A binder for this site on the DUF4440 domain-containing protein from Xanthomonadales faces a mixed chemical problem: aromatic and methionine side chains offer nonpolar surface, but among them lie glutamates and histidines that are costly to bury without polar partners. The binder here is a nanobody. Everything said about its binding, structures and outcomes alike, comes from computational prediction rather than measurement.

Target sequence: MTTRAEILELERAFWQAMVDQQPTKAAALLPEKASMVSMYGVHHFSPAEYVAMAEQGTARVTGFSFSDEEVFFPIDDVAILTYKVRQNFEVDGKPQEMICFDSTTWAKRDGKWLAAAHTETPAQQGKPA

Starting nanobody: QVQLVESGGGLVQAGGSLRLSCAASGLTFSLYLLGWFRQAPGKEREFVAAITPRGGTNYADSVKGRFTISRDNSKNTQYLQMNSLKPEDTAVYYCAAKPPLRGLAGGEYAYWGQGTQVTVSS

The predicted pose of the binder on its target:
Amino acid sequence: MTTRAEILELERAFWQAMVDQQPTKAAALLPEKASMVSMYGVHHFSPAEYVAMAEQGTARVTGFSFSDEEVFFPIDDVAILTYKVRQNFEVDGKPQEMICFDSTTWAKRDGKWLAAAHTETPAQQGKPA
Amino acid sequence: QVQLVESGGGLVQAGGSLRLSCAASGLTFSLYLLGWFRQAPGKEREFVAAITPRGGTNYADSVKGRFTISRDNSKNTQYLQMNSLKPEDTAVYYCAAKPPLRGLAGGEYAYWGQGTQVTVSS
């Protein structure tokens, strides 16, 4: 298994933990300070804060499919993964689907890869390339 | 059970001020992107203001310089201070929250209040 394949497996494990409603498993892949950047702003959180948010409320990820995956290593212990994701989610039991462009910066510390930063941007439907 | 409850709406004369409050239960507001939206009769709901967990703010052009969003994490409450009110600000104002989590970062805010009426008379 290549290092690229390992990063992709970790990314899928994070998303699968969300689908399986196992936020503690997803949080185990986070460093003490993790960030999320979207069209709505910049957020920083700990694994415990991630679990609190994931356990509150009714919003949940219910499915995902990756495409256009690319991984590169600007240095040995840092991996940048970029991809397109078709994501399925529910709010109050009402299903929705969205296509987004995502990135994750994985950093290795003490032999363990952690998802340090994530970005997610909705794709615009119907716009010229 | 998540519940967001707005208060502070009412009738006010043009040029006046109101302060809206939104208290939450079932969510730890300090962790969430928070926002205010409004809907006038016969119109679509529109964005008014947002504040991030770290205090960054964003406003619709129509309210910049007049409205200020803030939060008090110790009270699990967000606020919208509305100054220099105009008849065009008449609407139902909604409190909203969005978890900043992957797979949920796009789209509409996830959690909504019932709304509070603001009426600005000329």
């Amino acid at each position: 298994m290549t290092t690229r394949a390992e990063i992709l497996e970790l990314e899928r494990a994070f998303w699968q933990a969300m689908v399986d409603q196992q936020p503690t498993k997803a949080a185990a892949l986070l460093p003490e300070k993790a960030s999320m950047v979207s069209m709505y702003g910049v957020h920083h959180f700990s694994p415990a804060e991630y679990v609190a948010m994931a356990e509150q409320g009714t919003a949940r990820v219910t499915g995902f499919s990756f495409s256009d995956e690319e991984v590169f290593f600007p240095i040995d212990d840092v991996a940048i993964l970029t991809y397109k994701v078709r994501q399925n989610f529910e709010v109050d039991g009402k299903p929705q689907e969205m296509i987004c462009f995502d990135s994750t910066t994985w950093a290795k510390r003490d032999g363990k890869w952690l998802a340090a930063a994530h970005t997610e941007t909705p794709a615009q439907q119907g716009k010229p390339a | 059970q998540v519940q967001l409850v707005e208060s502070g709406g009412g009738l006010v004369q043009a040029g006046g001020s109101l302060r809206l409050s939104c208290a939450a239960s079932g969510l730890t507001f300090s962790l969430y992107l928070l926002g205010w939206f409004r809907q006038a009769p016969g119109k679509e709901r529109e964005f008014v203001a947002a504040i991030t967990p770290r205090g960054g703010t964003n406003y619709a052009d129509s309210v910049k310089g007049r409205f200020t969003i803030s939060r008090d994490n110790s009270k699990n409450t967000q606020y919208l201070q509305m100054n220099s009110l105009k008849p065009e600000d008449t609407a139902v104002y909604y409190c909203a929250a969005k978890p900043p989590l992957r797979g949920l970062a796009g789209g509409e805010y996830a959690y909504w209040g019932q709304g509070t009426q603001v009426t600005v008379s000329s």

Residues are numbered sequentially along each chain, not by an antibody scheme. Each round changes the incumbent, the best design so far, in its binding loops (CDR1, CDR2 and CDR3). Changes come in groups, so explanations for individual residues are inferences.

### Round 1

After L27H and T28N in CDR1 and G106F in CDR3, the binder is predicted to hold the target far more loosely than the incumbent does. No reliable pose emerges. Binder Thr28 hydrogen-bonds to target Gln56 in the incumbent, and asparagine may not reproduce that geometry. Phenylalanine also adds bulk where binder Gly106 only grazes target Tyr40 and Met98.

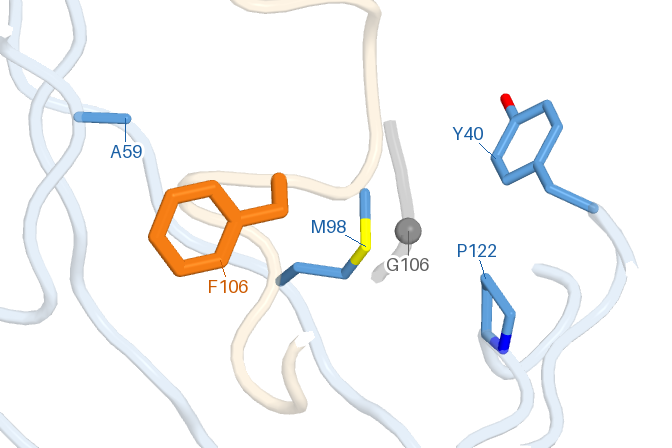
G106F laid onto the incumbent's pose near target Tyr40, Met98 and Pro122, with the old side chain gray, the new one orange and target residues blue. Each close-up shows one of several predicted models, with close polar atoms joined by dashes; the text goes by what most predictions agree on, which may be fewer bonds.

### Round 2

The predicted effect of L27N in CDR1 with P100Y and G103F in CDR3 is to reduce binding sharply. The complex cannot be modelled with confidence. In the incumbent, binder Pro100 rests against target His43 and Met53, and the backbone of binder Gly103 hydrogen-bonds to target Glu120. Aromatic rings may not fit these places.

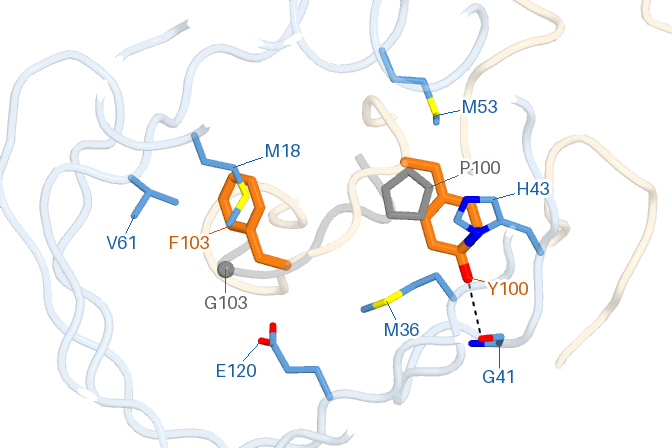
G103F and P100Y with target Met18, His43, Met53 and Glu120.

### Round 3

Put simply, L101I, G103S and Y111K, all in CDR3, are expected to make the binder stick far less tightly. Its placement becomes uncertain. Isoleucine alters the shape that binder Leu101 presents to target Tyr50, Met53 and Ala54, while lysine removes the binder's Tyr111 ring from beside target Gly57 and Ala59.

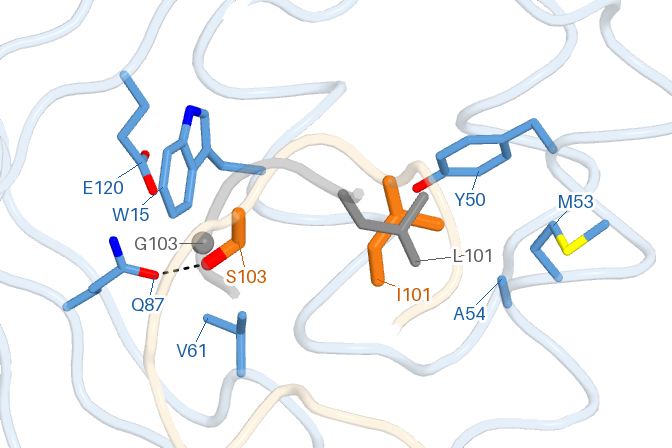
L101I and G103S with target Trp15, Tyr50, Met53 and Glu120.

### Round 4

With Y32N in CDR1 and G106P and Y111F in CDR3, interaction with the target is predicted to be strongly disfavoured. There is no dependable pose to inspect. The changes remove the hydroxyls of binder Tyr32 and Tyr111, which hydrogen-bond respectively to target Gln56 and to the backbone of target Thr58 and Ala59. Proline may also constrain CDR3.

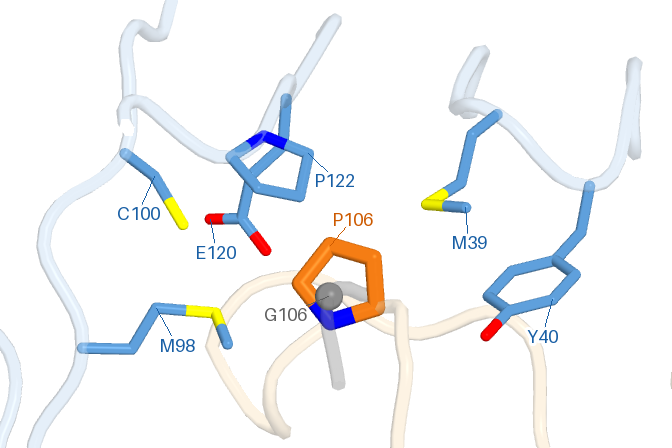
G106P with target Tyr40, Met98, Glu120 and Pro122.

### Round 5

Introducing L27R and L33F in CDR1 and R54Y in CDR2 gives a steep decline in predicted binding. No pose is well supported. In the incumbent, binder Leu33 lies against target Tyr40, binder Arg54 meets target His44, and binder Leu27 hardly participates. These contacts do not identify the cause.

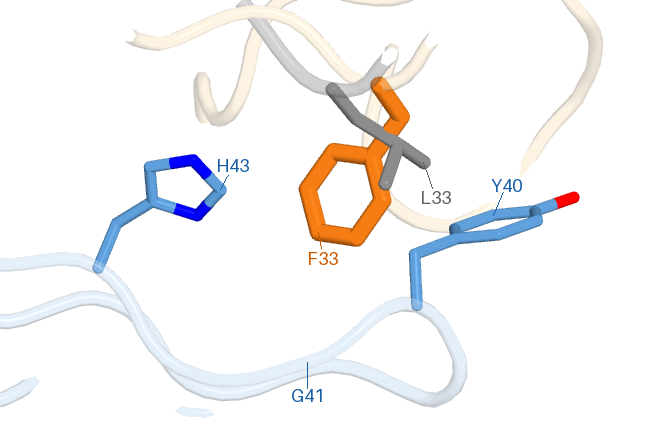
L33F with target Tyr40, Gly41 and His43.

### Round 6

After R54E in CDR2 and K98F and L104Q in CDR3, the modelled hold on the target is looser than the incumbent's. Binder positions 54 and 98 keep their contacts with target His44 and Tyr40, respectively. Binder Gln104 gains a backbone hydrogen bond to target Glu120 but gives up leucine's packing against target Ala59, Arg60, Val61 and Phe89. A polar amide probably suits that largely nonpolar patch poorly.

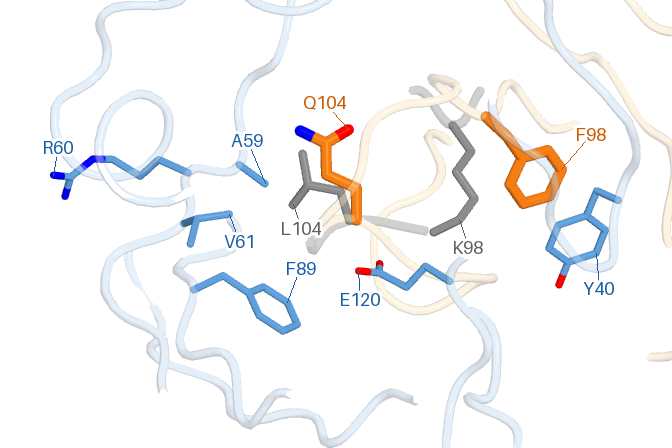
L104Q and K98F with target Tyr40, Val61, Phe89 and Glu120.

### Round 7

What T28I in CDR1, R54A in CDR2 and G103L in CDR3 do to predicted binding is reduce it greatly. The model settles on no trustworthy arrangement. Isoleucine cannot supply binder Thr28's side-chain hydrogen bond to target Gln56, alanine shortens the reach toward target His44, and leucine may crowd the binder backbone near target Glu120.

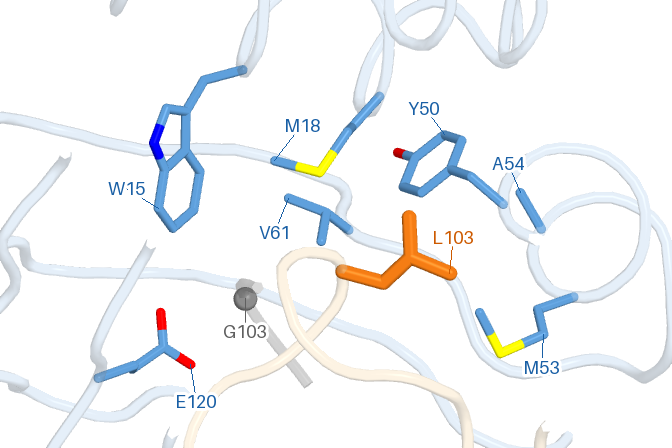
G103L laid onto the incumbent's pose near target Trp15, Met18 and Glu120.

### Round 8

In short, G26L in CDR1 with G103A and L104M in CDR3 is predicted to make the binder stick much less tightly. Binder Ala103 keeps the backbone bond to target Glu120 and touches target Trp15. Binder Met104, however, retains only target Ala59 from leucine's patch, suggesting that shape matters as well as hydrophobicity. Binder Leu26 remains peripheral, and nearby Thr28 loses its bonds to target Gln56.

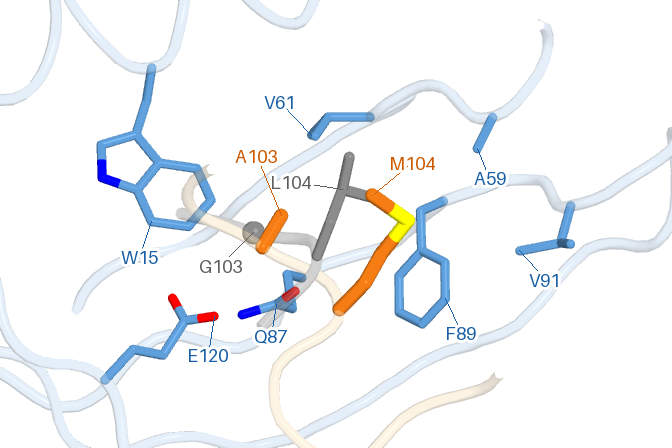
L104M and G103A with target Trp15, Ala59, Phe89 and Glu120.

### Round 9

With L31F in CDR1 and P100V and G106S in CDR3, interaction with the target is predicted to be favoured, and this variant becomes the incumbent. Binder Phe31 keeps target Met53 and trades Glu49 for Ala52 and Gln56. Binder Val100 keeps target His43 but releases Met53. Where glycine made little contact, binder Ser106 lies against target Met98 and Pro122 and hydrogen-bonds to Glu120. A small hydroxyl plausibly suits that carboxylate, although the gain belongs to the changes together.

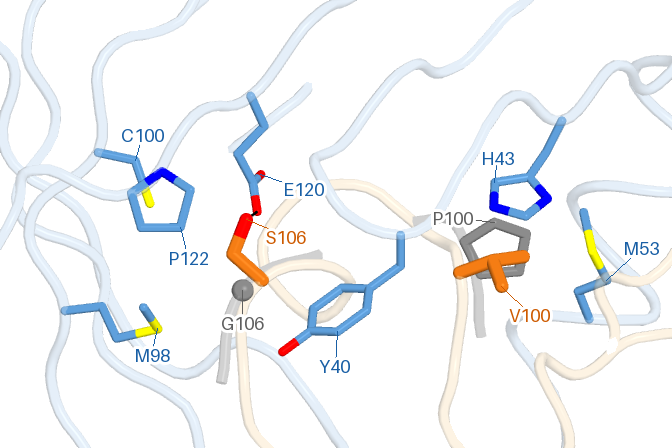
G106S and P100V with target His43, Met98, Glu120 and Pro122.

### Round 10

Introducing P53L in CDR2 with V100I and S106F in CDR3 produces a large decline in computed binding. Binder Leu53 and Ile100 still meet target His43, and Ile100 adds target Tyr40. Binder Phe106 reaches target Met39 and Cys100 but loses serine's hydrogen bonds to Glu120. Covering that carboxylate with a nonpolar ring may cost more than the added packing returns.

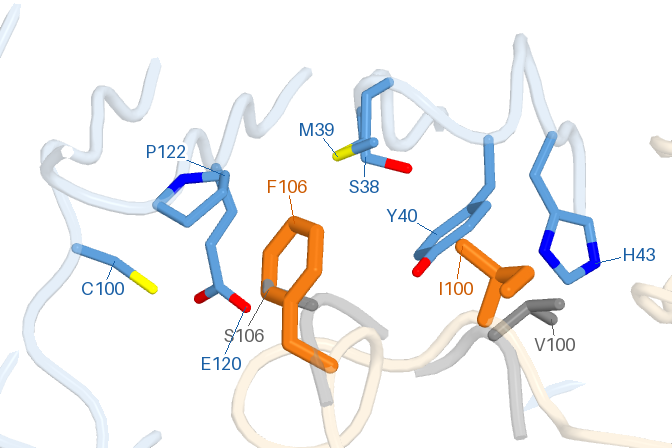
S106F and V100I with target Met39, Tyr40, His43 and Glu120.

### Round 11

After Y32F and L33Y in CDR1 and K98H in CDR3, the binder is predicted to hold the target more tightly than the incumbent does, and these changes are carried forward. Binder Phe32 settles against target Gln56, which tyrosine only brushed. Binder Tyr33 keeps target Tyr40 and adds packing and a hydrogen bond at the backbone of target Gly41, a plausible benefit of a ring bearing a hydroxyl. Binder His98, like lysine, contacts target Tyr40. Binder Ser106 exchanges its bonds to target Glu120 for a backbone bond to Tyr40, so those earlier bonds appear dispensable.

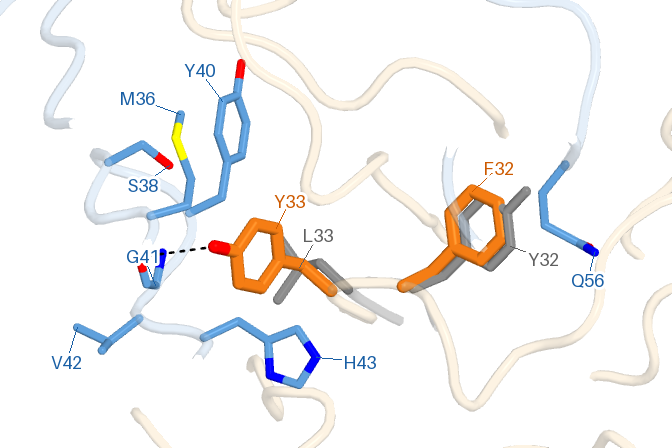
L33Y and Y32F with target Tyr40, Gly41 and Gln56.

### Round 12

The expected effect of V100S, G103K and L104F, all in CDR3, is a severe reduction in binding. No credible pose results. Serine removes nonpolar surface where binder Val100 now meets target Met36, His43, Phe45 and Met53. Lysine puts a long, charged chain where binder Gly103's backbone bonds to target Gln87 and Glu120.

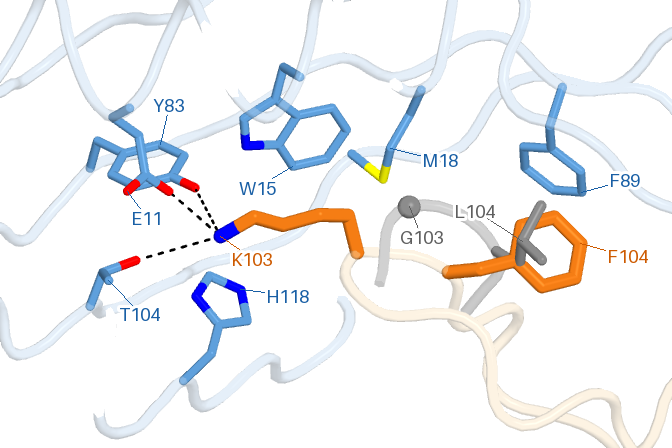
G103K and L104F with target Glu11, Trp15, Met18 and Phe89.

### Round 13

Put simply, L101M, R102T and S106M in CDR3 are predicted to make the binder stick far less tightly. Binder Arg102 forms a salt bridge with target Glu11, hydrogen-bonds to His118 and lies along Phe14, Trp15, Met18 and Met36. Short, neutral threonine loses the polar interactions and part of the packing. Binder Met101 keeps target Met53 but loses Tyr50 and Ala54, while binder Met106 preserves serine's contacts.

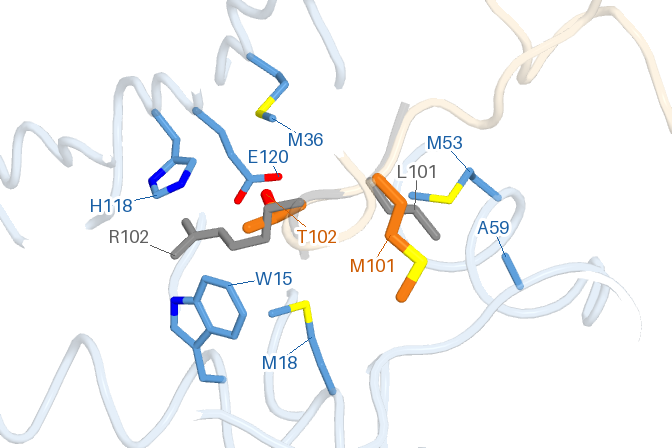
R102T and L101M with target Trp15, Met18, Met53 and His118.

### Round 14

With H98F, R102I and E108F in CDR3, the modelled interaction is heavily disfavoured. Binder Ile102 retains most of arginine's packing but neither the salt bridge to target Glu11 nor the hydrogen bond to His118, suggesting that packing alone is insufficient here. Binder Phe108 trades a backbone bond to target Tyr40 for contact with Met98, Pro122 and Lys127. Binder Phe98 stays against target Tyr40.

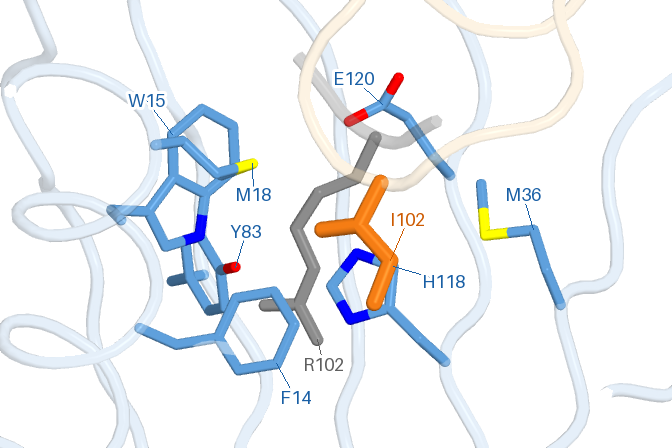
R102I with target Phe14, Trp15, Met18 and His118.

### Round 15

Introducing Y33R in CDR1, P53G in CDR2 and L104R in CDR3 brings a steep fall in predicted binding. Both new arginines find hydrogen bonds to the target backbone, but binder Arg104 abandons target Arg60, Val61 and Phe89, and binder Arg33 leaves target Gly41. Binder Gly53 nearly loses touch with target His43. The new polar contacts apparently do not repay the lost packing.

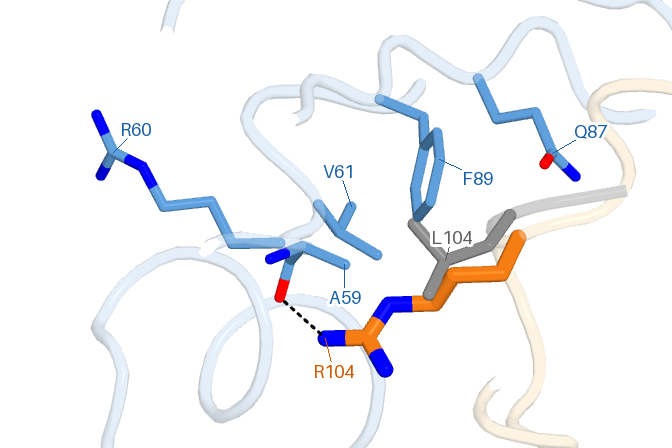
L104R with target Ala59, Val61, Gln87 and Phe89.

### Round 16

After T52I in CDR2 and R102W and S106M in CDR3, the binder is expected to hold the target more loosely than the incumbent does. Binder Trp102 packs broadly against target Phe14, Trp15, Met18, Thr104, Ala115 and His118, and touches Glu11 without pairing with its charge. That bulk may explain why the loss is milder than in the threonine and isoleucine variants. Binder Ile52 stays marginal, and binder Met106 adds target Val91.

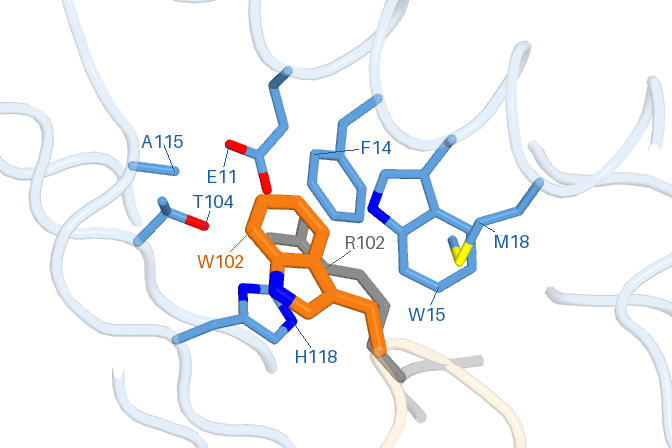
R102W with target Glu11, Phe14, Trp15 and His118.

### Round 17

What H98F, L101N and S106T in CDR3 do to computed binding is reduce it sharply. The pose is too uncertain to interpret. Asparagine places a polar amide where binder Leu101 covers target Tyr50, Met53 and Ala54, a likely mismatch, though the other changes, both near target Tyr40, may contribute.

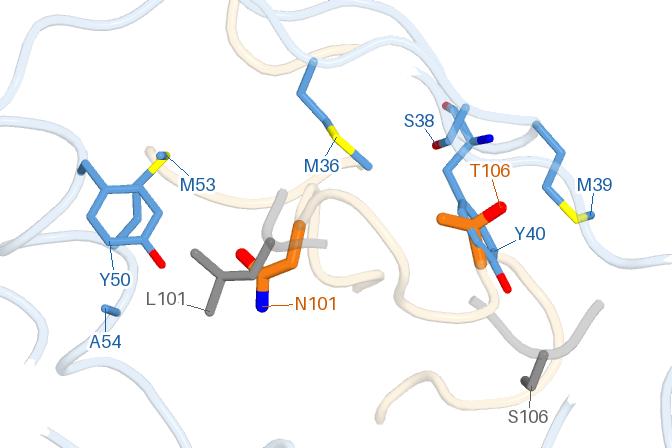
S106T and L101N laid onto the incumbent's pose near target Tyr40, Tyr50, Met53 and Ala54.

### Round 18

In short, Y33F in CDR1 with P99W and L104F in CDR3 is predicted to make the binder stick much less tightly. Binder Phe33 loses the hydrogen bond to target Gly41 but extends its packing to Val42 and His43. Binder Phe104 keeps leucine's partners, and binder Trp99 only skims the target. Binder Gly103 loses its bond to target Gln87 while Phe104 gains one. The contacts do not readily explain so large a decline.

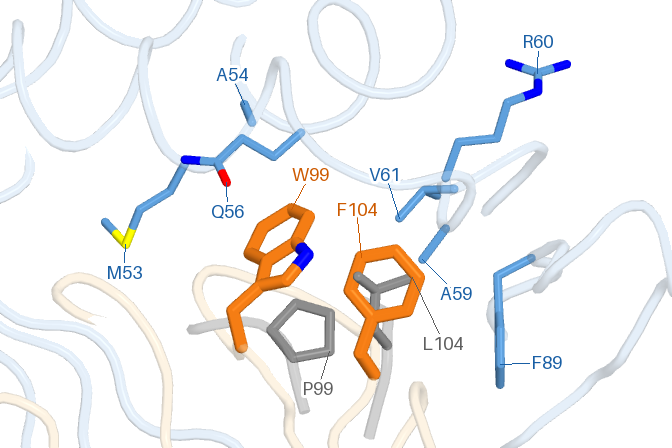
L104F and P99W with target Met53, Ala59, Val61 and Phe89.

### The resulting design

The best design comes from round 11 and carries L31F, Y32F, L33Y, K98H, P100V and G106S. It is predicted to bind far better than the start, with a confidently modelled interface.

Final nanobody: QVQLVESGGGLVQAGGSLRLSCAASGLTFSFFYLGWFRQAPGKEREFVAAITPRGGTNYADSVKGRFTISRDNSKNTQYLQMNSLKPEDTAVYYCAAHPVLRGLASGEYAYWGQGTQVTVSS

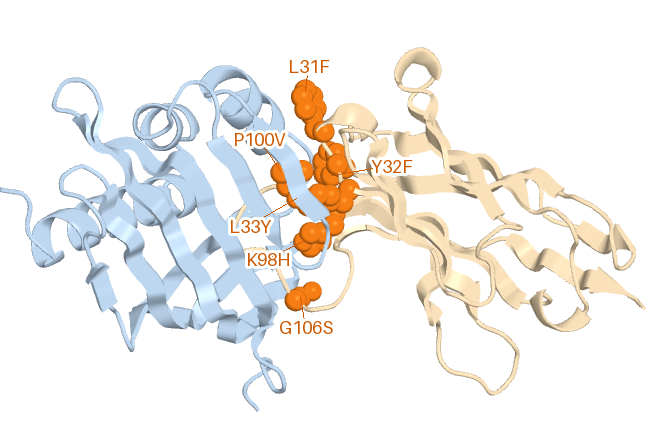
The final complex, with the target pale blue, the binder pale orange and the side chains that differ from the start as orange spheres.

The predictions favour an interface carried by the binder's CDR3. Arg102 supplies a positive charge for target Glu11 and a long chain for the surrounding aromatics. Leu101 covers target Tyr50, Met53 and Ala54, and Leu104 covers target Val61 and Phe89. Between them, Gly103 offers its backbone to target Gln87 and Glu120. Compact side chains suit the flanking binder positions: nonpolar valine at 100 and serine at 106.

Around this core, the favoured binder places Thr28, Phe31 and Phe32 against target Gln56, and Tyr33 and His98 against target Tyr40. The hydroxyls of binder Tyr33 and Tyr111 reach the target backbone.

The predictions argue against adding a side chain at binder position 103, removing the charge at 102, replacing either leucine, even with another hydrophobic residue, or putting a ring at 106. Every such variant fares worse, although always alongside other changes.